Interviewer: What stands out at this site on an esterase from the Bacteroidota/Chlorobiota group?

Designer: A tryptophan on a target helix, whose ring offers a broad surface and a hydrogen-bond donor. Every statement about binding here is a prediction from a modelled interface, with structures and outcomes alike computed rather than measured.

Interviewer: The target is: MTSLLIDSRFRTLADREYRAIAGLSMGANQTMRIFMNNLDVFSHYGGFSGTSNYPSSEEIDPDTFLGGKFKNAKELNKKIKIFFLSLGSKEPSPFPGSVGAFRNMLDKQGIKYVYYVSEGTAHEWQTWRRSLYQFAQLIFR

The starting minibinder is: MAERPRSGELILIFDVDEDLSDEEDEGLDIPSQLRRHAEELLEEVQPLLRPGQVVRIRLIEDDVPVEAVARIEDGEYRLYVEVVAQ

Predicted starting complex, target first:
């Protein structure tokens, strides 16, 4: 997958504070799994129009979801610099429901995140271009 | 962003099993579609890029990895996008 970022033969300027991973749509779901399992490598996550509970809008149990990776809010808030989520305002079901359910779990846990809505756009590349622009302004601070 | 530009690495992930094509992708093979979208994504962040700063995006799917790099060279925005052969 993304193993080039962890090449032990090179010292890079991109330690975890300068390393971000993002995905869009189903790629956002996959990227969330990668990020939560590699917090020693990445400190910035961006998920555009997708969360790993897709397509479900059911309440998420942080003790079991993704193997309990969202259980310890204090630890996550310390390790994660940016957890970015976005959605187009015109996106069809099930995207608003699944992203909403995921955000509700983060809110209940007290896990910090940034939420951006692209007004007037649907599940489409314009949403993701705008999302990337917003995300890029926040990372590596 | 005026005070503290930072270079770093951003990896962007597509799911190869998902059809993300739009009308302008009609007739294009998957590598060409990914190249076009990578170009548009990096053009969107162009206004944030400063001299000496390099932004690298990898659009990685199982079968069709694309690497895109944007930088300022001699005062001009340059975008390099390659579909990496498997």

How do they meet?

Designer: The binder's first strand pairs with a target strand, while its helix lies against the target's Trp125, Arg129 and Leu132.

Interviewer: Take methionine in place of the binder's loop Glu18, which hydrogen-bonds to target Ser25 and Met26, and isoleucine in place of helix Leu41, which touches target Arg129 and Leu132. Would ordering that give me a better binder?

Designer: No, a worse one is predicted. The pose shifts, and Ile41 trades target Arg129 for Trp125. Met18 cannot replace the carboxylate's hydrogen bonds, which may contribute.

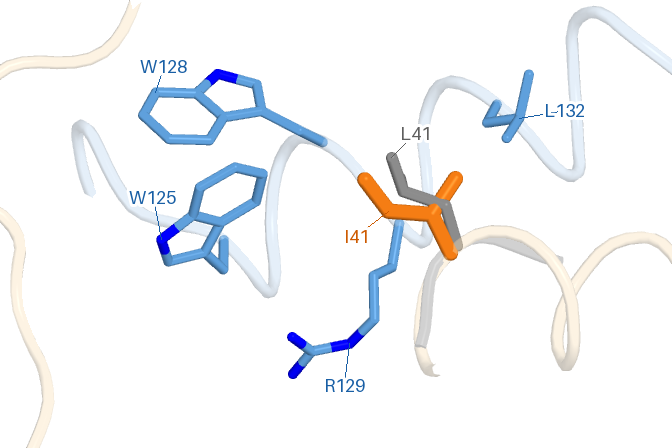
Isoleucine replacing binder Leu41 near target Trp125, Trp128, Arg129 and Leu132, with the old side chain gray, the new orange and target residues blue. Dashes in these pictures mark polar contacts in a single prediction; the text goes by what most predictions agree on, which may be fewer bonds.

Interviewer: Should I expect binding to change with tyrosine in place of strand Phe14, against target Leu24 and Trp125, and glycine in place of Leu41?

Designer: Yes, for the worse in the model. Tyr14 keeps both partners, but the pose moves and Gly41 hardly reaches the target. Glycine probably leaves a hollow and loosens the helix.

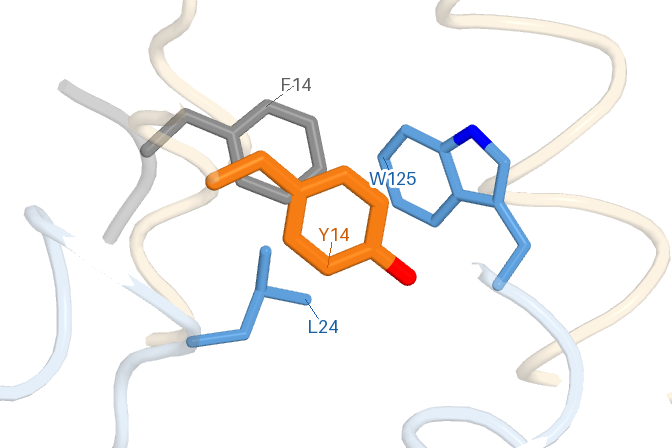
Tyrosine replacing Phe14, with target Leu24 and Trp125.

Interviewer: Suppose methionine stands in place of Glu9, backbone-paired with target Tyr18 and Ala20, and glutamine in place of helix Leu48, against target Tyr133, Ala136 and Gln137. Which way does binding move?

Designer: Downward, by prediction. Met9 keeps the pairing and adds target Phe10; Gln48 keeps its neighbours and hydrogen-bonds to Tyr133. Burying a polar amide may cost more than that bond repays.

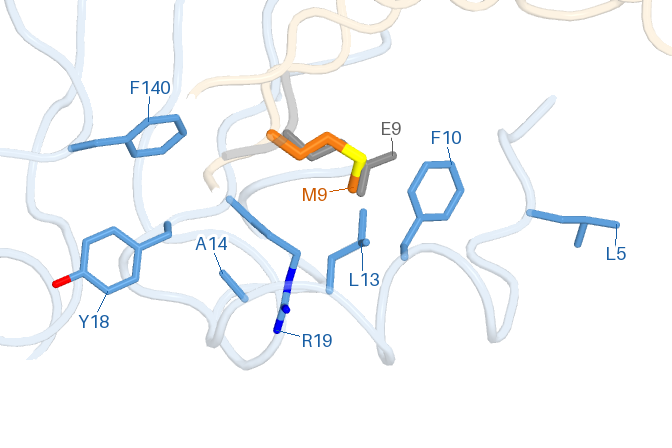
Methionine replacing Glu9, with target residues including Phe10 and Tyr18.

Interviewer: Your verdict on phenylalanine in place of Gln53, which has no stable contact, and valine in place of Ile57, which grazes target Leu132?

Designer: Tighter, as modelled, so this mutant becomes the current lead. Both sit on the second strand. Val57 makes no lasting contact, while Phe53 meets target Phe140. Aromatic packing plausibly helps, though the substitutions aren't separated.

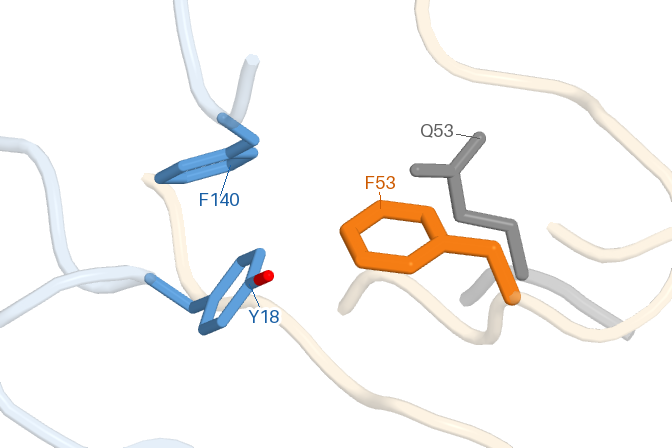
Phenylalanine replacing Gln53, with target Tyr18 and Phe140.

Interviewer: Would I get a better binder with methionine in place of Leu41, now touching target Trp125, Arg129 and Leu132, and tyrosine in place of Leu48, now touching Ala136?

Designer: No, it is predicted to be worse. Met41 adds target Trp128, and Tyr48 leaves Ala136 for Tyr133 and Gln137, hydrogen-bonding to the former. Perhaps leucine's shape matters more than reach.

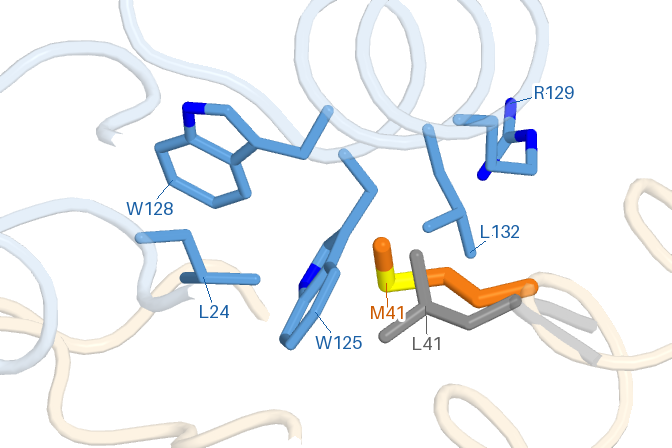
Methionine replacing Leu41, with target residues including Trp125 and Trp128.

Interviewer: Does binding stay intact with lysine in place of helix Arg35, which is clear of the target, and aspartate in place of Leu48?

Designer: It is expected to weaken. Neither new residue holds a contact, and the pose shifts. Short, charged aspartate seems a poor cover for target Ala136.

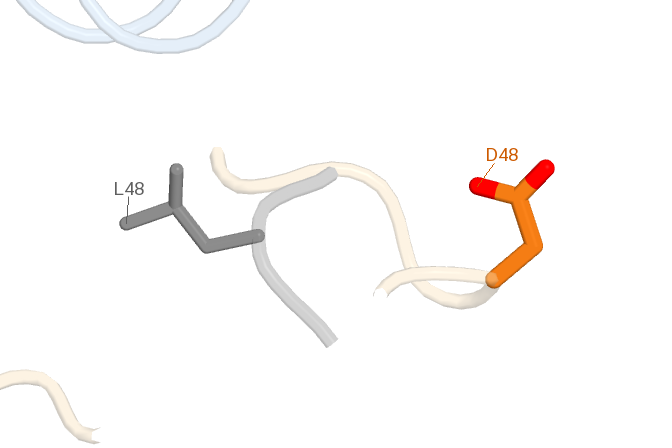
Aspartate replacing Leu48, with no target residue close enough to draw.

Interviewer: Where does binding go with isoleucine in place of loop Arg50 and lysine in place of strand Glu67, neither engaging the target?

Designer: Most likely downward in the model. The replacements don't engage it either, so contacts leave this unexplained.

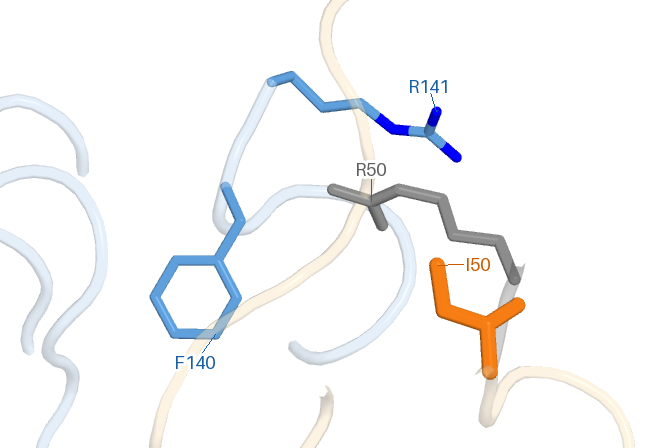
Isoleucine replacing Arg50, with target Phe140 and Arg141.

Interviewer: Tighter, looser or the same with isoleucine in place of Leu41 and valine in place of Glu82, a strand residue without contacts?

Designer: Far looser, by prediction. Ile41 keeps leucine's partners and Val82 finds none, but binder Glu44 and Leu48 lose packing in a shifted pose. Isoleucine's branching near the backbone may unsettle the helix here.

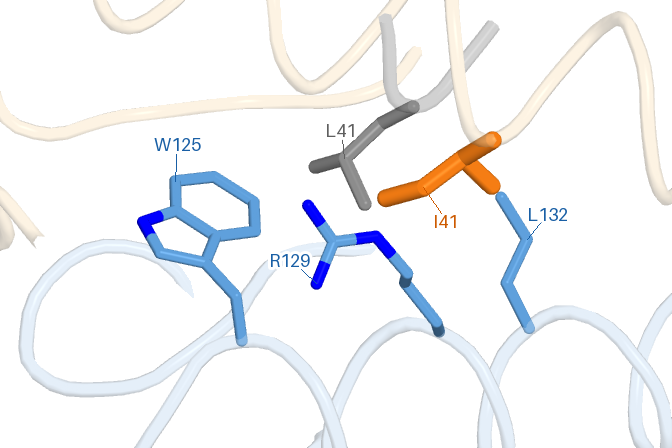
Isoleucine replacing Leu41, with target Trp125, Arg129 and Leu132.

Interviewer: Should I order isoleucine in place of helix Val45, against target Leu132, with glycine in place of Asp62, a loop residue off the interface?

Designer: Yes, that is predicted to bind better, and the current lead takes both substitutions. Gly62 touches nothing on the target, while Ile45 reaches Tyr133 as well as Leu132. Its extra carbon may fill a gap.

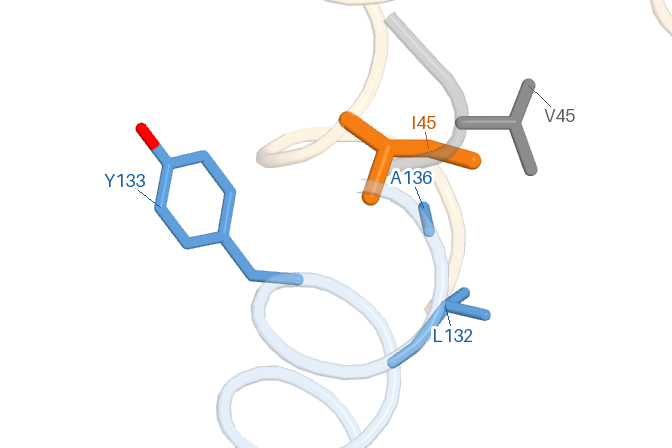
Isoleucine replacing Val45, with target Leu132, Tyr133 and Ala136.

Interviewer: Should I expect a change from proline in place of Val54 and glycine in place of Ala68, both strand residues without target contacts?

Designer: A change for the worse is predicted. Neither gains a contact, but the pose moves. Proline lacks a backbone NH and might disrupt the binder's sheet.

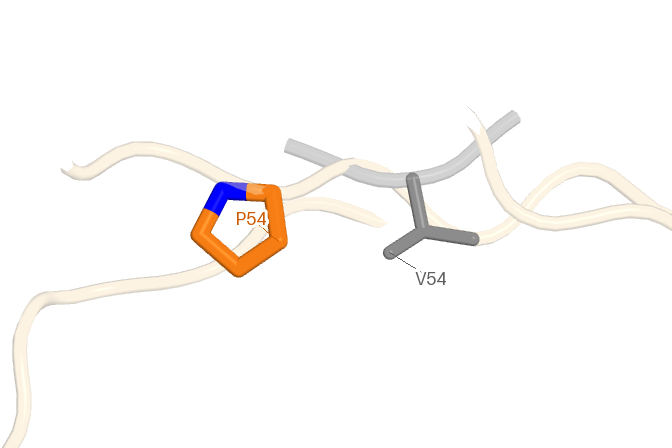
Proline replacing Val54, with no target residue close enough to draw.

Interviewer: Imagine tyrosine in place of strand Gly8, which skims target Leu13, Tyr18 and Phe140, and tyrosine in place of Ile45. Which direction?

Designer: Sharply downward, as computed. Tyr8 rests on target Tyr18 and Phe140, and Tyr45 swaps Tyr133 for Ala136. The pose shifts, suggesting too much bulk.

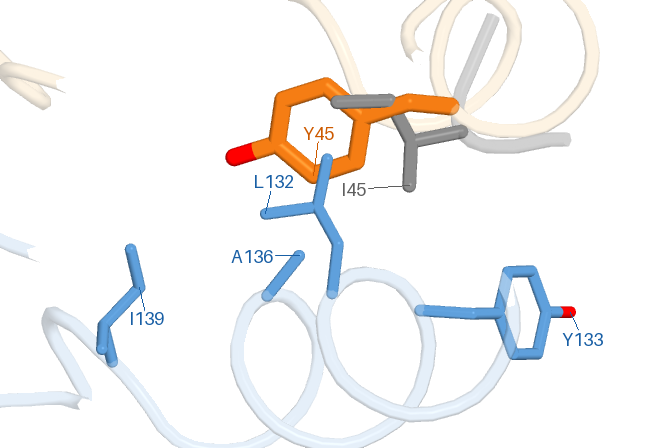
Tyrosine replacing Ile45, with target Leu132, Tyr133, Ala136 and Ile139.

Interviewer: Your verdict on valine in place of Ile45 and glutamine in place of Phe53, which now touches target Ile139 and Phe140?

Designer: Much looser, the model says. These reversions lose target Tyr133 and Ile139, and binder Glu18's regained hydrogen bonds don't compensate. That supports hydrophobic packing by the pair, without dividing the credit.

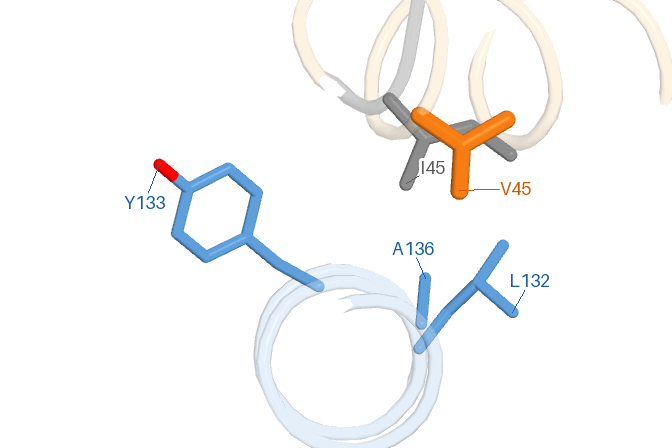
Valine replacing Ile45, with target Leu132, Tyr133 and Ala136.

Interviewer: Would I do better with phenylalanine in place of helix His37, against target Trp125, and aspartate in place of Leu48, against Tyr133, Ala136 and Gln137?

Designer: No, far worse is predicted. Phe37 still meets Trp125, but Asp48 has only a hydrogen bond to Gln137. Lost nonpolar cover is again a likely cause.

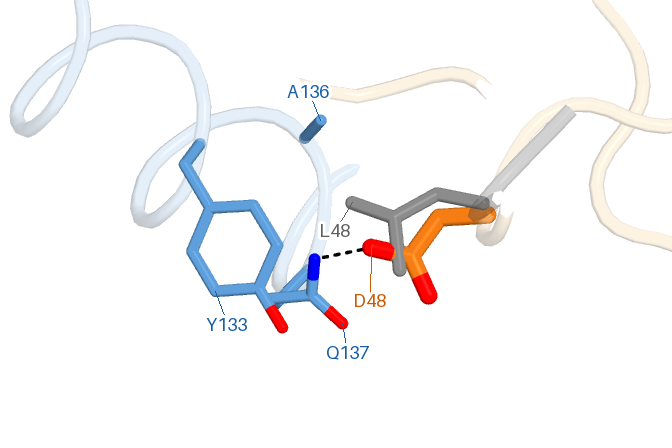
Aspartate replacing Leu48, with target Tyr133, Ala136 and Gln137.

Interviewer: Is binding altered by isoleucine in place of Pro65 and glycine in place of Ala68, both third-strand residues away from the target?

Designer: Yes, for the better by prediction, and both enter the current lead. Neither touches the target, but in the shifted pose binder Phe14 leaves target Trp125 for Gly23 and Phe48, and binder Asp15 hydrogen-bonds to target Gln30. Removing proline may let the sheet settle differently.

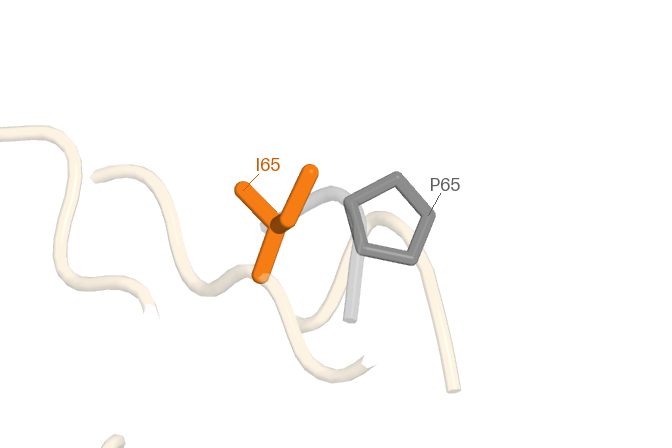
Isoleucine replacing Pro65, with no target residue close enough to draw.

Interviewer: Which way with methionine in place of Ile11, backbone-paired with target Ala20 and Ala22, and tyrosine in place of Leu41?

Designer: Steeply downward in the model. Met11 keeps its pairing and adds target Leu5. Tyr41 hydrogen-bonds to target Trp128's backbone but loses Trp125, so its ring may fit poorly.

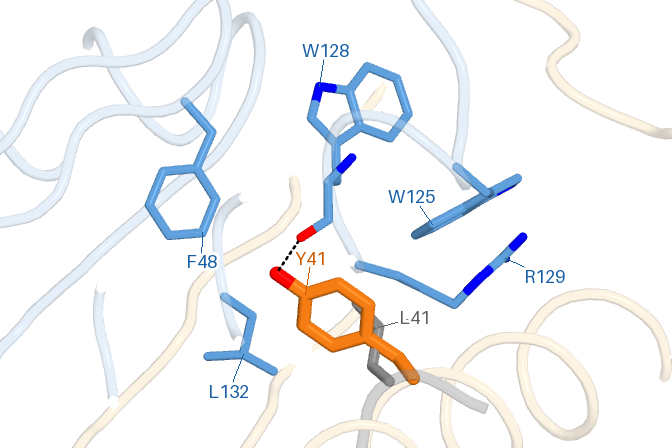
Tyrosine replacing Leu41, with target residues including Trp125, Trp128 and Leu132.

Interviewer: And your verdict on phenylalanine in place of loop Arg4, free of contacts, and valine in place of Ile13, which pairs with target Ala22 and touches Thr31?

Designer: About the same predicted binding, so the current lead stays. Phe4 finds no partner, and Val13 preserves both interactions.

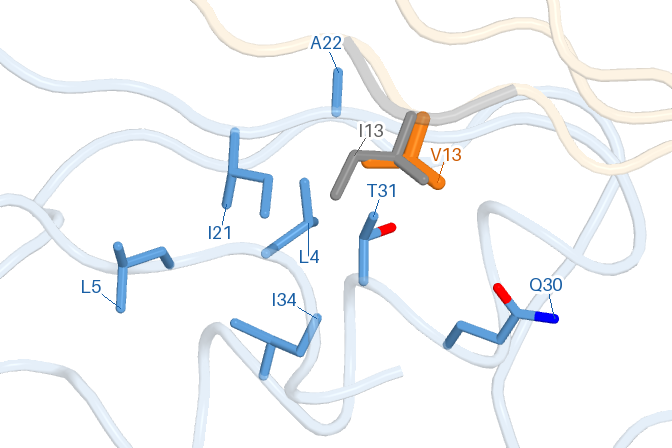
Valine replacing Ile13, with target residues including Ala22 and Thr31.

Interviewer: Which design comes out best?

Designer: The one carrying Ile45, Phe53, Val57, Gly62, Ile65 and Gly68, with a confidently modelled interface and far better predicted binding than the start: MAERPRSGELILIFDVDEDLSDEEDEGLDIPSQLRRHAEELLEEIQPLLRPGFVVRVRLIEGDVIVEGVARIEDGEYRLYVEVVAQ

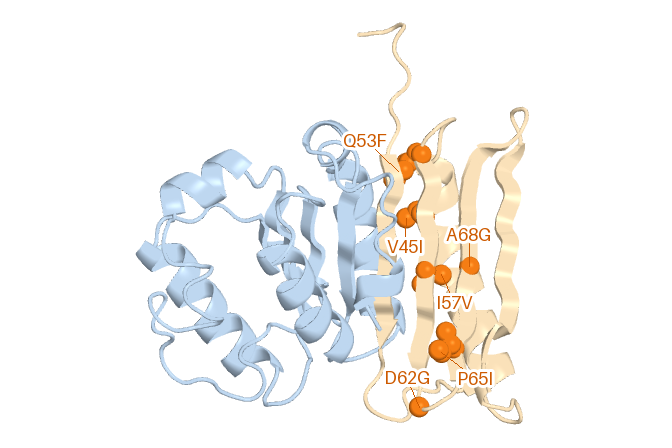
The final complex, target pale blue and binder pale orange, with side chains that differ from the start as orange spheres.

Interviewer: What does this target want?

Designer: The predictions favor a binder strand whose residues 9, 11 and 13 pair by backbone with target Tyr18, Ala20 and Ala22. Alongside, they favor aliphatic helix residues: Leu41 against target Trp125, Arg129 and Leu132, Ile45 against Leu132 and Tyr133, and Leu48 against Tyr133, Ala136 and Gln137. Binder Phe53 covers target Ile139 and Phe140, His37 hydrogen-bonds to target Trp125, and Glu40 forms a salt bridge with target Arg129.

They disfavor replacing either helix leucine, putting tyrosine at 45, or trading nonpolar fit for a hydrogen bond. Since the substitutions come in pairs, each single-position preference remains an inference.